A phenylalanine on a strand of the DUF4189 domain-containing protein from Acinetobacter marks the site where a 70-residue minibinder is modelled to sit. Every statement about binding here is drawn from computed structures, with nothing measured.

Target: MVWEMFRKVLGISILSVFSMSIYADQCFFANTKNNIQKCTIDEGFSAGTRKVVLNIANKEYLIAYEHCQNELSEQGCNKAEIQVNGGATLKAKSYLRNGQNKQMISDQQWSSSSFDCVKSLNNKVDICWN

Starting binder: QRRFFFGASPEEMERRLEAFQELFRAKARIVKEEYSDEEEARGVLEAFWHRHMGTAGEREKKELVDEVLQ

Computed backbone of the complex, before any changes:
Amino acid sequence: MVWEMFRKVLGISILSVFSMSIYADQCFFANTKNNIQKCTIDEGFSAGTRKVVLNIANKEYLIAYEHCQNELSEQGCNKAEIQVNGGATLKAKSYLRNGQNKQMISDQQWSSSSFDCVKSLNNKVDICWN
Amino acid sequence: QRRFFFGASPEEMERRLEAFQELFRAKARIVKEEYSDEEEARGVLEAFWHRHMGTAGEREKKELVDEVLQ
């Protein structure tokens, strides 16, 4: 009985602290020096697929993920599209980078500190966020 | 704070979440056969959730991952 009351109090306090420390939005351009820059990140779903909107360096990046033919595959679908400031649609591929050293990683190496990234096929845009 | 948006009604989003959870359970059966180490299986399943959901539904993710790995 005393232990159960003790655990409840500690659980609430611990959750509050961790929640506050997890909120930092981080973005960078992986085709540059990978410096973290201020950004806003909006996530959601529209037309049945995942969408991400990044506002960074006074530009808006709309990222739209594509549906995969085989969603159960370990080789997940990585096709995406990027629009910069509502401009022409760029075909792209999604990928991941390690949250500490920013090196490319596989899906199996993902963690909550990992960066989500998309790189346009023309290599003009390579942007990451967490 | 990160904002989340949905281009569908709450009822449609609930149906999509339920459909995704069914897909997730099917994936979990495959992953449990391929990975004997629970921590590896958990990592693969959490990455699978992230691919489809981003950071949305973290509470639902943790609950479902724990359920399927029991």

That phenylalanine is target Phe45. The binder's short strand pairs with the target backbone at Glu43 and Phe45, its first helix reaches target Leu72, and its second helix meets target Arg50, Asp107 and Trp110. Each variant mutates the best binder so far, called the template, and is carried forward only if it improves the prediction.

## Variant 1: Position 46

What happens if we change Glu46 to Val in the second helix?

Result: The mutation is predicted to diminish binding. Valine still rests against target Trp110, but the first helix loses some contact with the target's Glu71 to Ser73 stretch. The local contacts do not explain that distant change.

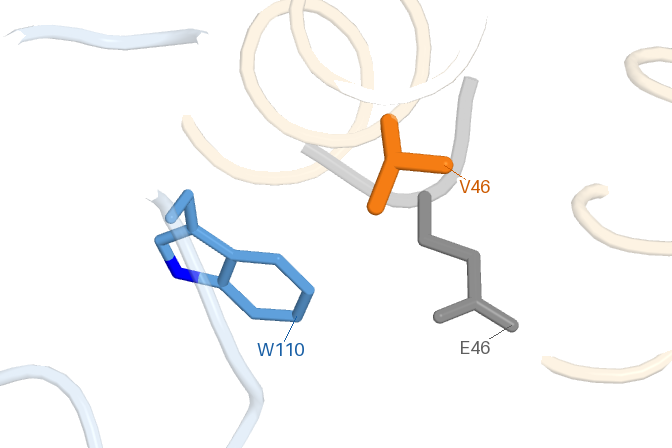
Glu46 to Val beside target Trp110, with the old side chain gray, the new one orange and the target blue. Each close-up shows one of several predicted models, with close polar atoms joined by dashes; the text counts only contacts that most of the models share.

## Variant 2: Position 5

How does Phe5 to Lys fare in the binder's strand?

Result: It is predicted to boost binding, and this variant becomes the template. Phenylalanine lies across target Asp42 to Gly44, Lys51 and Val53. Lysine gives up most of that, and a backbone hydrogen bond to target Phe45, but forms a salt bridge with Asp42. Binder Phe4 and Phe6 take up some of the packing, so the strand may gain a complementary charge at little cost.

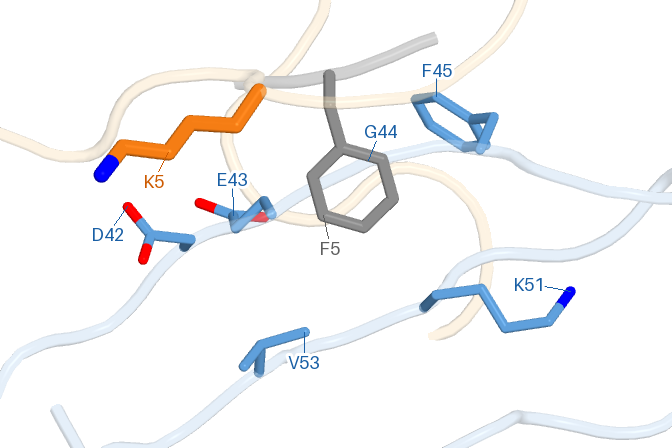
Phe5 to Lys with target Asp42 to Phe45, Lys51 and Val53.

## Variant 3: Positions 40, 51 and 53

What follows from Glu40 to Asn, Arg51 to Tyr and Met53 to Phe, all in the second helix?

Result: Predicted binding diminishes sharply. Binder positions 40 and 53 keep their partners, target Gln108 and Phe45. Tyrosine hydrogen-bonds to target Asp107 but loses arginine's bonds to the target backbone at Glu66, Cys77 and Lys79. That loss is a plausible cause, though it is not isolated here.

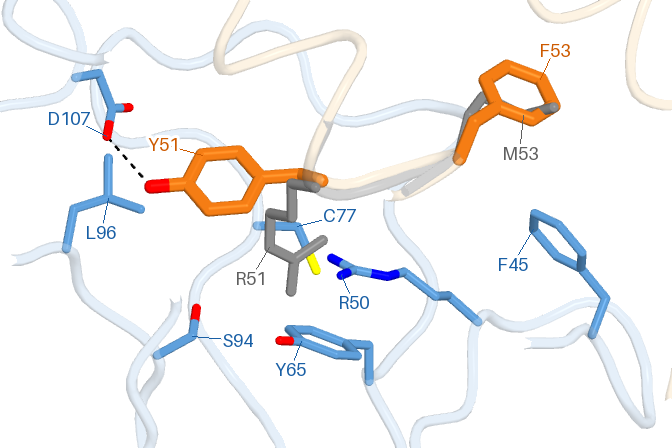
Arg51 to Tyr and Met53 to Phe with target Phe45, Tyr65, Cys77 and Asp107.

## Variant 4: Positions 2, 43 and 61

And if we combine Arg2 to Lys, Gly43 to Glu and Lys61 to Ala?

Result: Together they are predicted to diminish binding greatly. In the opening loop, binder Arg2 lies against target Ile41 and Glu43, whereas lysine finds no lasting partner. The other positions, in the second and third helices, lose their faint contact with target Trp110. The new glutamate might also be repelled by target Asp107.

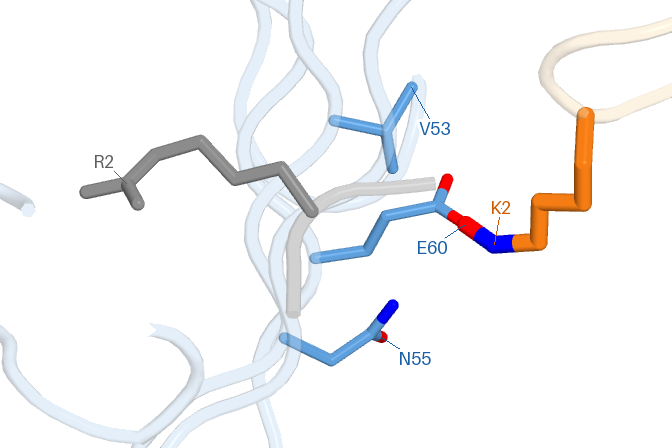
Arg2 to Lys, with the old binder overlaid on the new pose, and target Val53, Asn55 and Glu60.

## Variant 5: Position 51

What does Arg51 to Ala do by itself?

Result: Binding is predicted to diminish steeply. Alanine only grazes target Arg50, giving up the packing against target Tyr65, Cys77 and Asn78 and the hydrogen bonds to the nearby backbone. Strand pairing also frays. Arginine's reach and its hydrogen-bond donors appear to matter here.

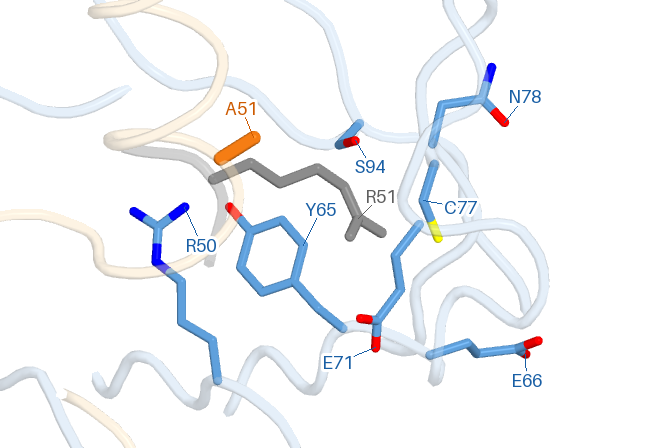
Arg51 to Ala among target Arg50, Tyr65, Glu66, Cys77 and Asn78.

## Variant 6: Positions 2, 4 and 34

Where do Arg2 to Tyr, Phe4 to Tyr and Glu34 to Ile take us?

Result: The set is predicted to diminish binding greatly. Binder Tyr2 moves to target Asp42, and binder Tyr4 leaves target Glu43 to Phe45 for Val53. Isoleucine removes a like-charge pairing between the first helix and target Glu74, but any relief seems outweighed by the rearranged strand.

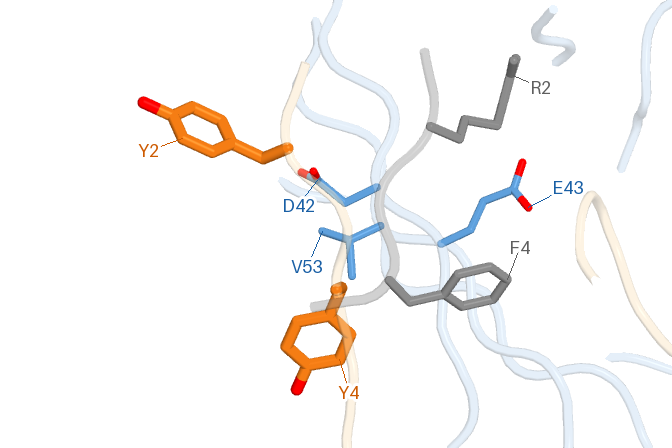
Arg2 to Tyr and Phe4 to Tyr, with the old binder overlaid on the new pose, near target Asp42, Glu43 and Val53.

## Variant 7: Position 23

What would you expect from Leu23 to Glu in the first helix?

Result: Predicted binding diminishes. Leucine nestles against target Leu72, while glutamate merely brushes it, and binder Ala26 loses its contact there too. A charged carboxylate is probably a poor partner for that nonpolar side chain.

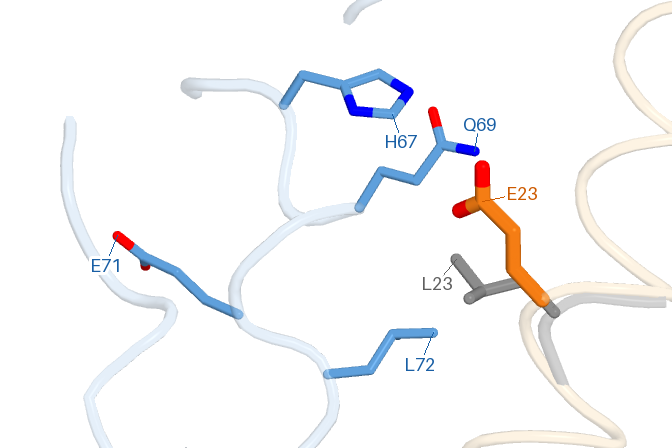
Leu23 to Glu beside target His67, Gln69, Glu71 and Leu72.

## Variant 8: Position 6

How does the strand respond to Phe6 to Tyr?

Result: Predicted binding stays about the same. Tyrosine loses packing against target Glu43 and Lys51 but keeps Gly44, Val53 and the backbone bond to Phe45. Retaining the ring and the pairing seems sufficient.

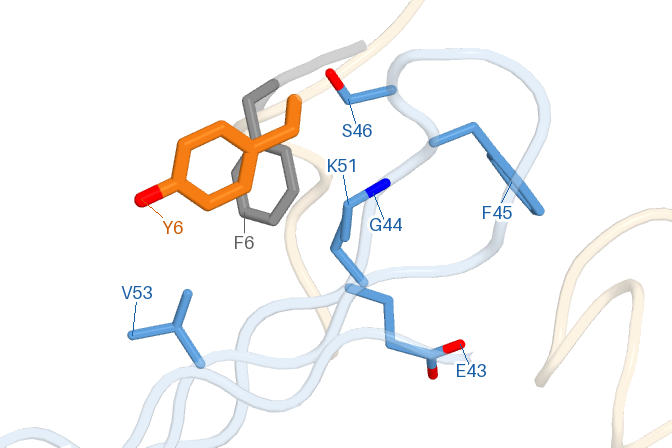
Phe6 to Tyr with target Glu43 to Ser46, Lys51 and Val53.

## Variant 9: Positions 5, 16 and 34

What is the sum of Lys5 to Phe, Arg16 to Tyr and Glu34 to Lys?

Result: Binding is predicted to hold roughly steady, so the template keeps Lys5. Binder Phe5 trades the salt bridge to target Asp42 for its earlier broad packing. In the first helix, Tyr16 loses a hydrogen bond to target Gly48, while Lys34 gains a salt bridge to target Glu74. Gains and losses may cancel.

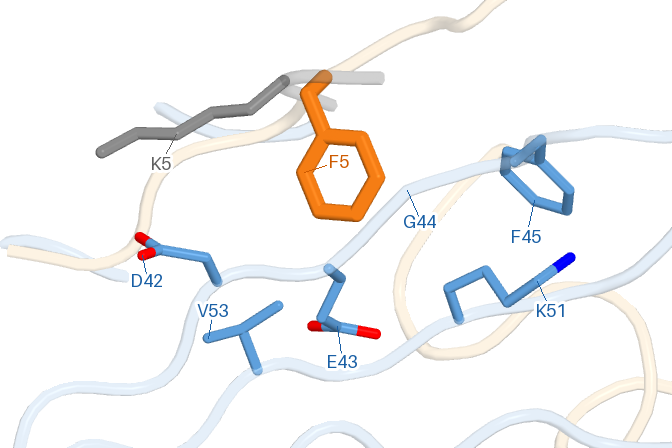
Lys5 to Phe with target Asp42 to Phe45, Lys51 and Val53.

## Variant 10: Positions 4, 35 and 43

What about Phe4 to Tyr, Tyr35 to Leu and Gly43 to Thr?

Result: This combination is predicted to diminish binding. Binder Tyr4 keeps the same strand partners, loop position 35 still skims target Gln108, and threonine adds packing against target Gln108 and Trp110. However, binder Gly7 loses its backbone bond to target Phe45, and binder Arg51 leaves target Tyr65. The added packing may come at the expense of the fit elsewhere.

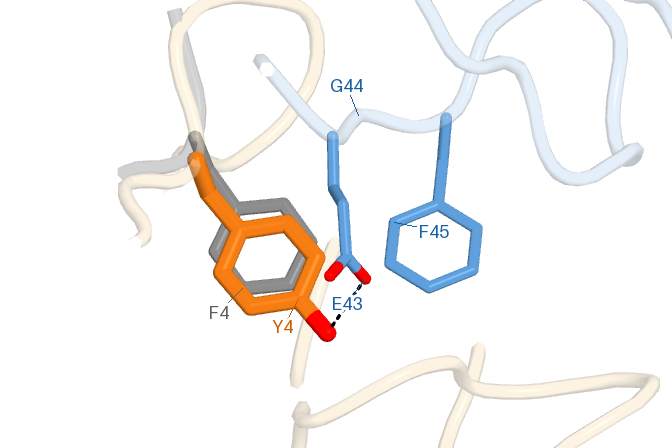
Phe4 to Tyr against target Glu43, Gly44 and Phe45.

## Variant 11: Position 50

What comes of exchanging rings in the second helix, with His50 to Tyr?

Result: The exchange is predicted to diminish binding severely. Like histidine, tyrosine touches target Trp110 and hydrogen-bonds to target Asp116 and, through its backbone, Arg50, so these contacts do not explain the drop. The larger ring may nudge the binder, since its Gly7 loses target Phe45 and its Arg51 loses target Tyr65.

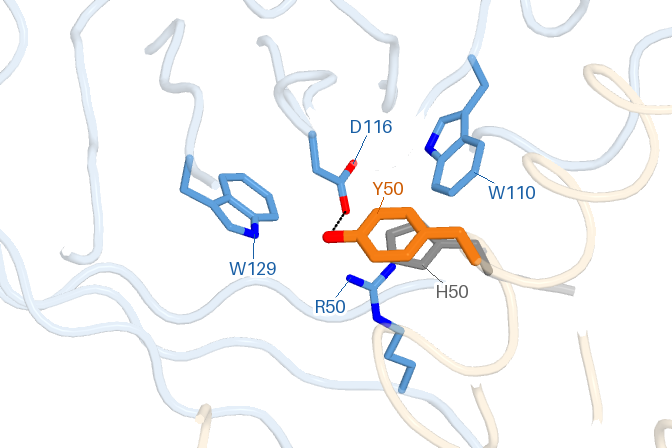
His50 to Tyr among target Arg50, Trp110, Asp116 and Trp129.

## Variant 12: Positions 44, 47 and 55

How do Val44 to Asn, Ala47 to Asn and Thr55 to Leu play out?

Result: They are predicted to diminish binding. The asparagines preserve the second helix's contacts with target Asp107, Gln108 and Trp110. In the following loop, leucine lacks threonine's hydroxyl, and the hydrogen bonds to target Glu43 disappear. That likely contributes, though the polar asparagines could also carry a cost.

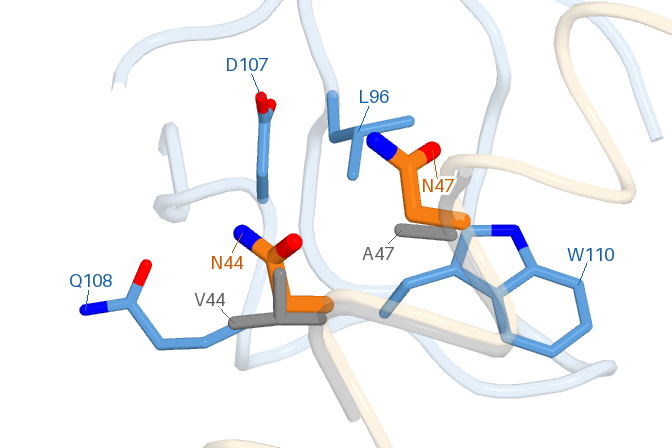
Val44 to Asn and Ala47 to Asn near target Leu96, Asp107, Gln108 and Trp110.

## Variant 13: Positions 4, 5 and 50

What do Phe4 to Lys, Lys5 to Phe and His50 to Leu do together?

Result: They are predicted to boost binding, and all three enter the template. Binder Lys4 only skims target Glu43, while binder Phe5 rests on target Glu43 and Phe45 without the former bridge to Asp42. Binder Arg2 lets go, but Arg3 gains a salt bridge and Phe6 a backbone bond, both to target Glu43.

Binder Leu50 keeps the backbone bond to target Arg50 and still touches target Asp116, losing the hydrogen bond there and the contact with Trp110. The gain could come from the resettled strand, the leucine or both.

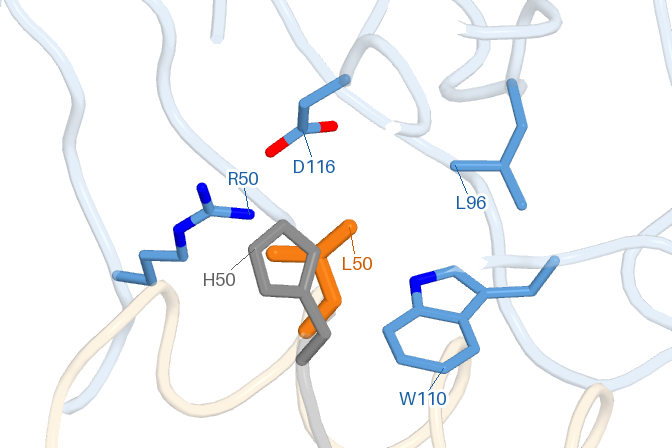
His50 to Leu among target Arg50, Leu96, Trp110 and Asp116.

## Variant 14: Positions 13, 30 and 48

What if the helices receive Met13 to Glu, Ile30 to Lys and Phe48 to Met?

Result: Predicted binding diminishes greatly, and the binder shifts on the target. Glutamate puts a charge against target Phe45, lysine abandons isoleucine's contact with target Leu72, and methionine remains marginal. Binder Arg3 and Phe6 lose their new bonds to target Glu43. Charging two nonpolar contacts is the likely problem, though their shares are unknown.

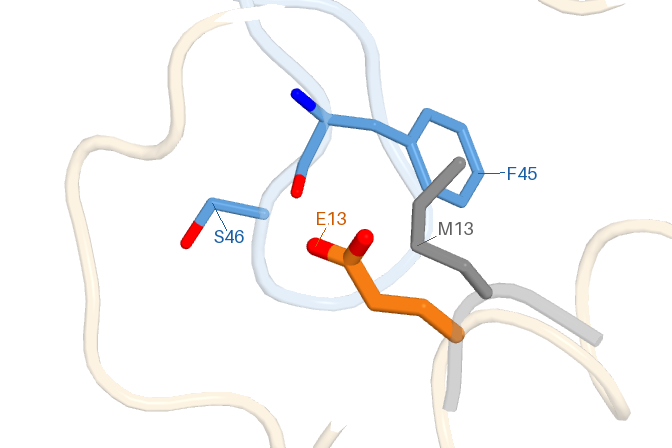
Met13 to Glu, with the old binder overlaid on the new pose, beside target Phe45 and Ser46.

## Variant 15: Position 16

How does Arg16 to Lys compare with the template?

Result: Little changes in predicted binding. Lysine packs less against target Gly48 but still hydrogen-bonds to its backbone and lies along target Phe45. Either long, basic side chain seems able to do this job, and arginine stays.

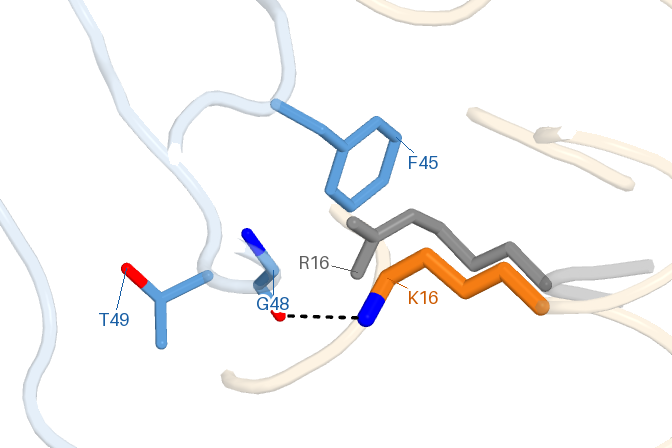
Arg16 to Lys beside target Phe45, Gly48 and Thr49.

## Variant 16: Positions 1, 6 and 56

What should we expect of Gln1 to Asn, Phe6 to His and Ala56 to Met?

Result: Binding is predicted to diminish. Binder position 1 has little contact to lose, and loop position 56 still meets target Phe45. Histidine, however, surrenders phenylalanine's broad packing and its backbone pairing with target Glu43 and Phe45. A smaller, more polar ring may anchor the strand less well.

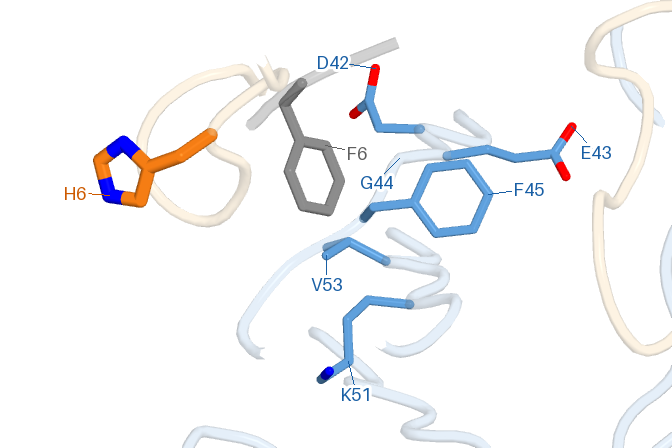
Phe6 to His with target Asp42 to Phe45, Lys51 and Val53.

## Variant 17: Position 48

What is the effect of Phe48 to Gly in the second helix?

Result: Glycine is predicted to diminish binding. Neither residue makes much target contact, yet the first helix rearranges, with binder Phe20 and Phe24 replacing Leu23 and Ala26 against target Leu72. The ring may support the binder's own fold, and glycine tends to destabilize helices.

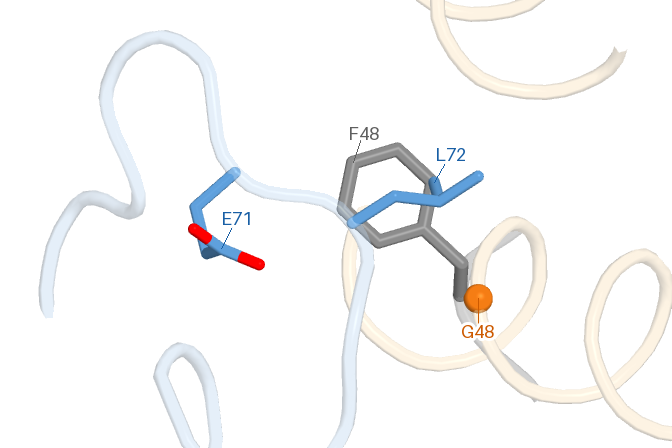
Phe48 to Gly near target Glu71 and Leu72.

## Variant 18: Positions 5, 40 and 51

Where do Phe5 to Asp, Glu40 to Val and Arg51 to His lead?

Result: These mutations are predicted to diminish binding drastically, and the binder's placement is too uncertain to read new contacts. Aspartate would bring negative charge toward target Asp42 and Glu43. Histidine would probably lose the template arginine's salt bridge to target Asp107 and hydrogen bond to Ser94.

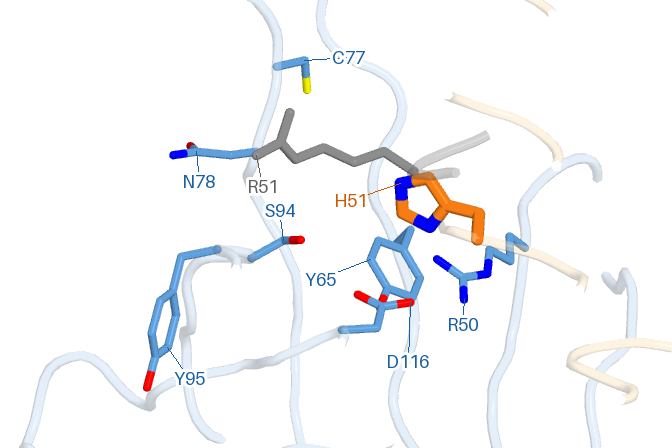
Arg51 to His, overlaid on the template's pose, with target Arg50, Tyr65, Asn78 and Ser94.

## What the target asks of a binder

The best design is variant 13: QRRKFFGASPEEMERRLEAFQELFRAKARIVKEEYSDEEEARGVLEAFWLRHMGTAGEREKKELVDEVLQ

It is predicted to bind far better than the starting design. Because position 5 returns to phenylalanine, its only net mutations are Phe4 to Lys and His50 to Leu.

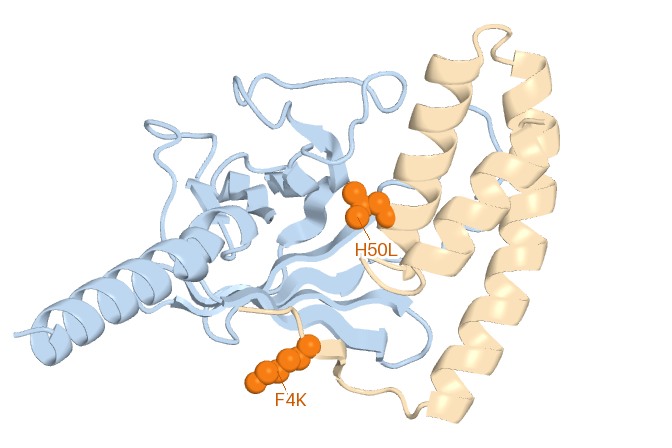
The final complex, with the target pale blue, the binder pale orange and the changed side chains, Lys4 and Leu50, as orange spheres.

The predictions favor a binder strand paired with target Glu43 to Phe45, with phenylalanine or tyrosine at position 6 and a basic residue, such as Arg3 or Lys5, facing target Glu43 or Asp42. Around target Phe45, the favored design keeps nonpolar Met13 and accepts arginine or lysine at 16, while binder Thr55 hydrogen-bonds to target Glu43. Binder Leu23, Ala26 and Ile30 give target Leu72 a nonpolar seat.

In the second helix, the predictions favor arginine at 51, since every variant replacing it fares far worse, and phenylalanine over glycine at 48. Leucine at 50 is favored alongside Lys4, though neither is tested alone.

They argue against tyrosine at 50, charges against target Leu72 and, less certainly, new acidic residues near target Phe45 or the target's own carboxylates.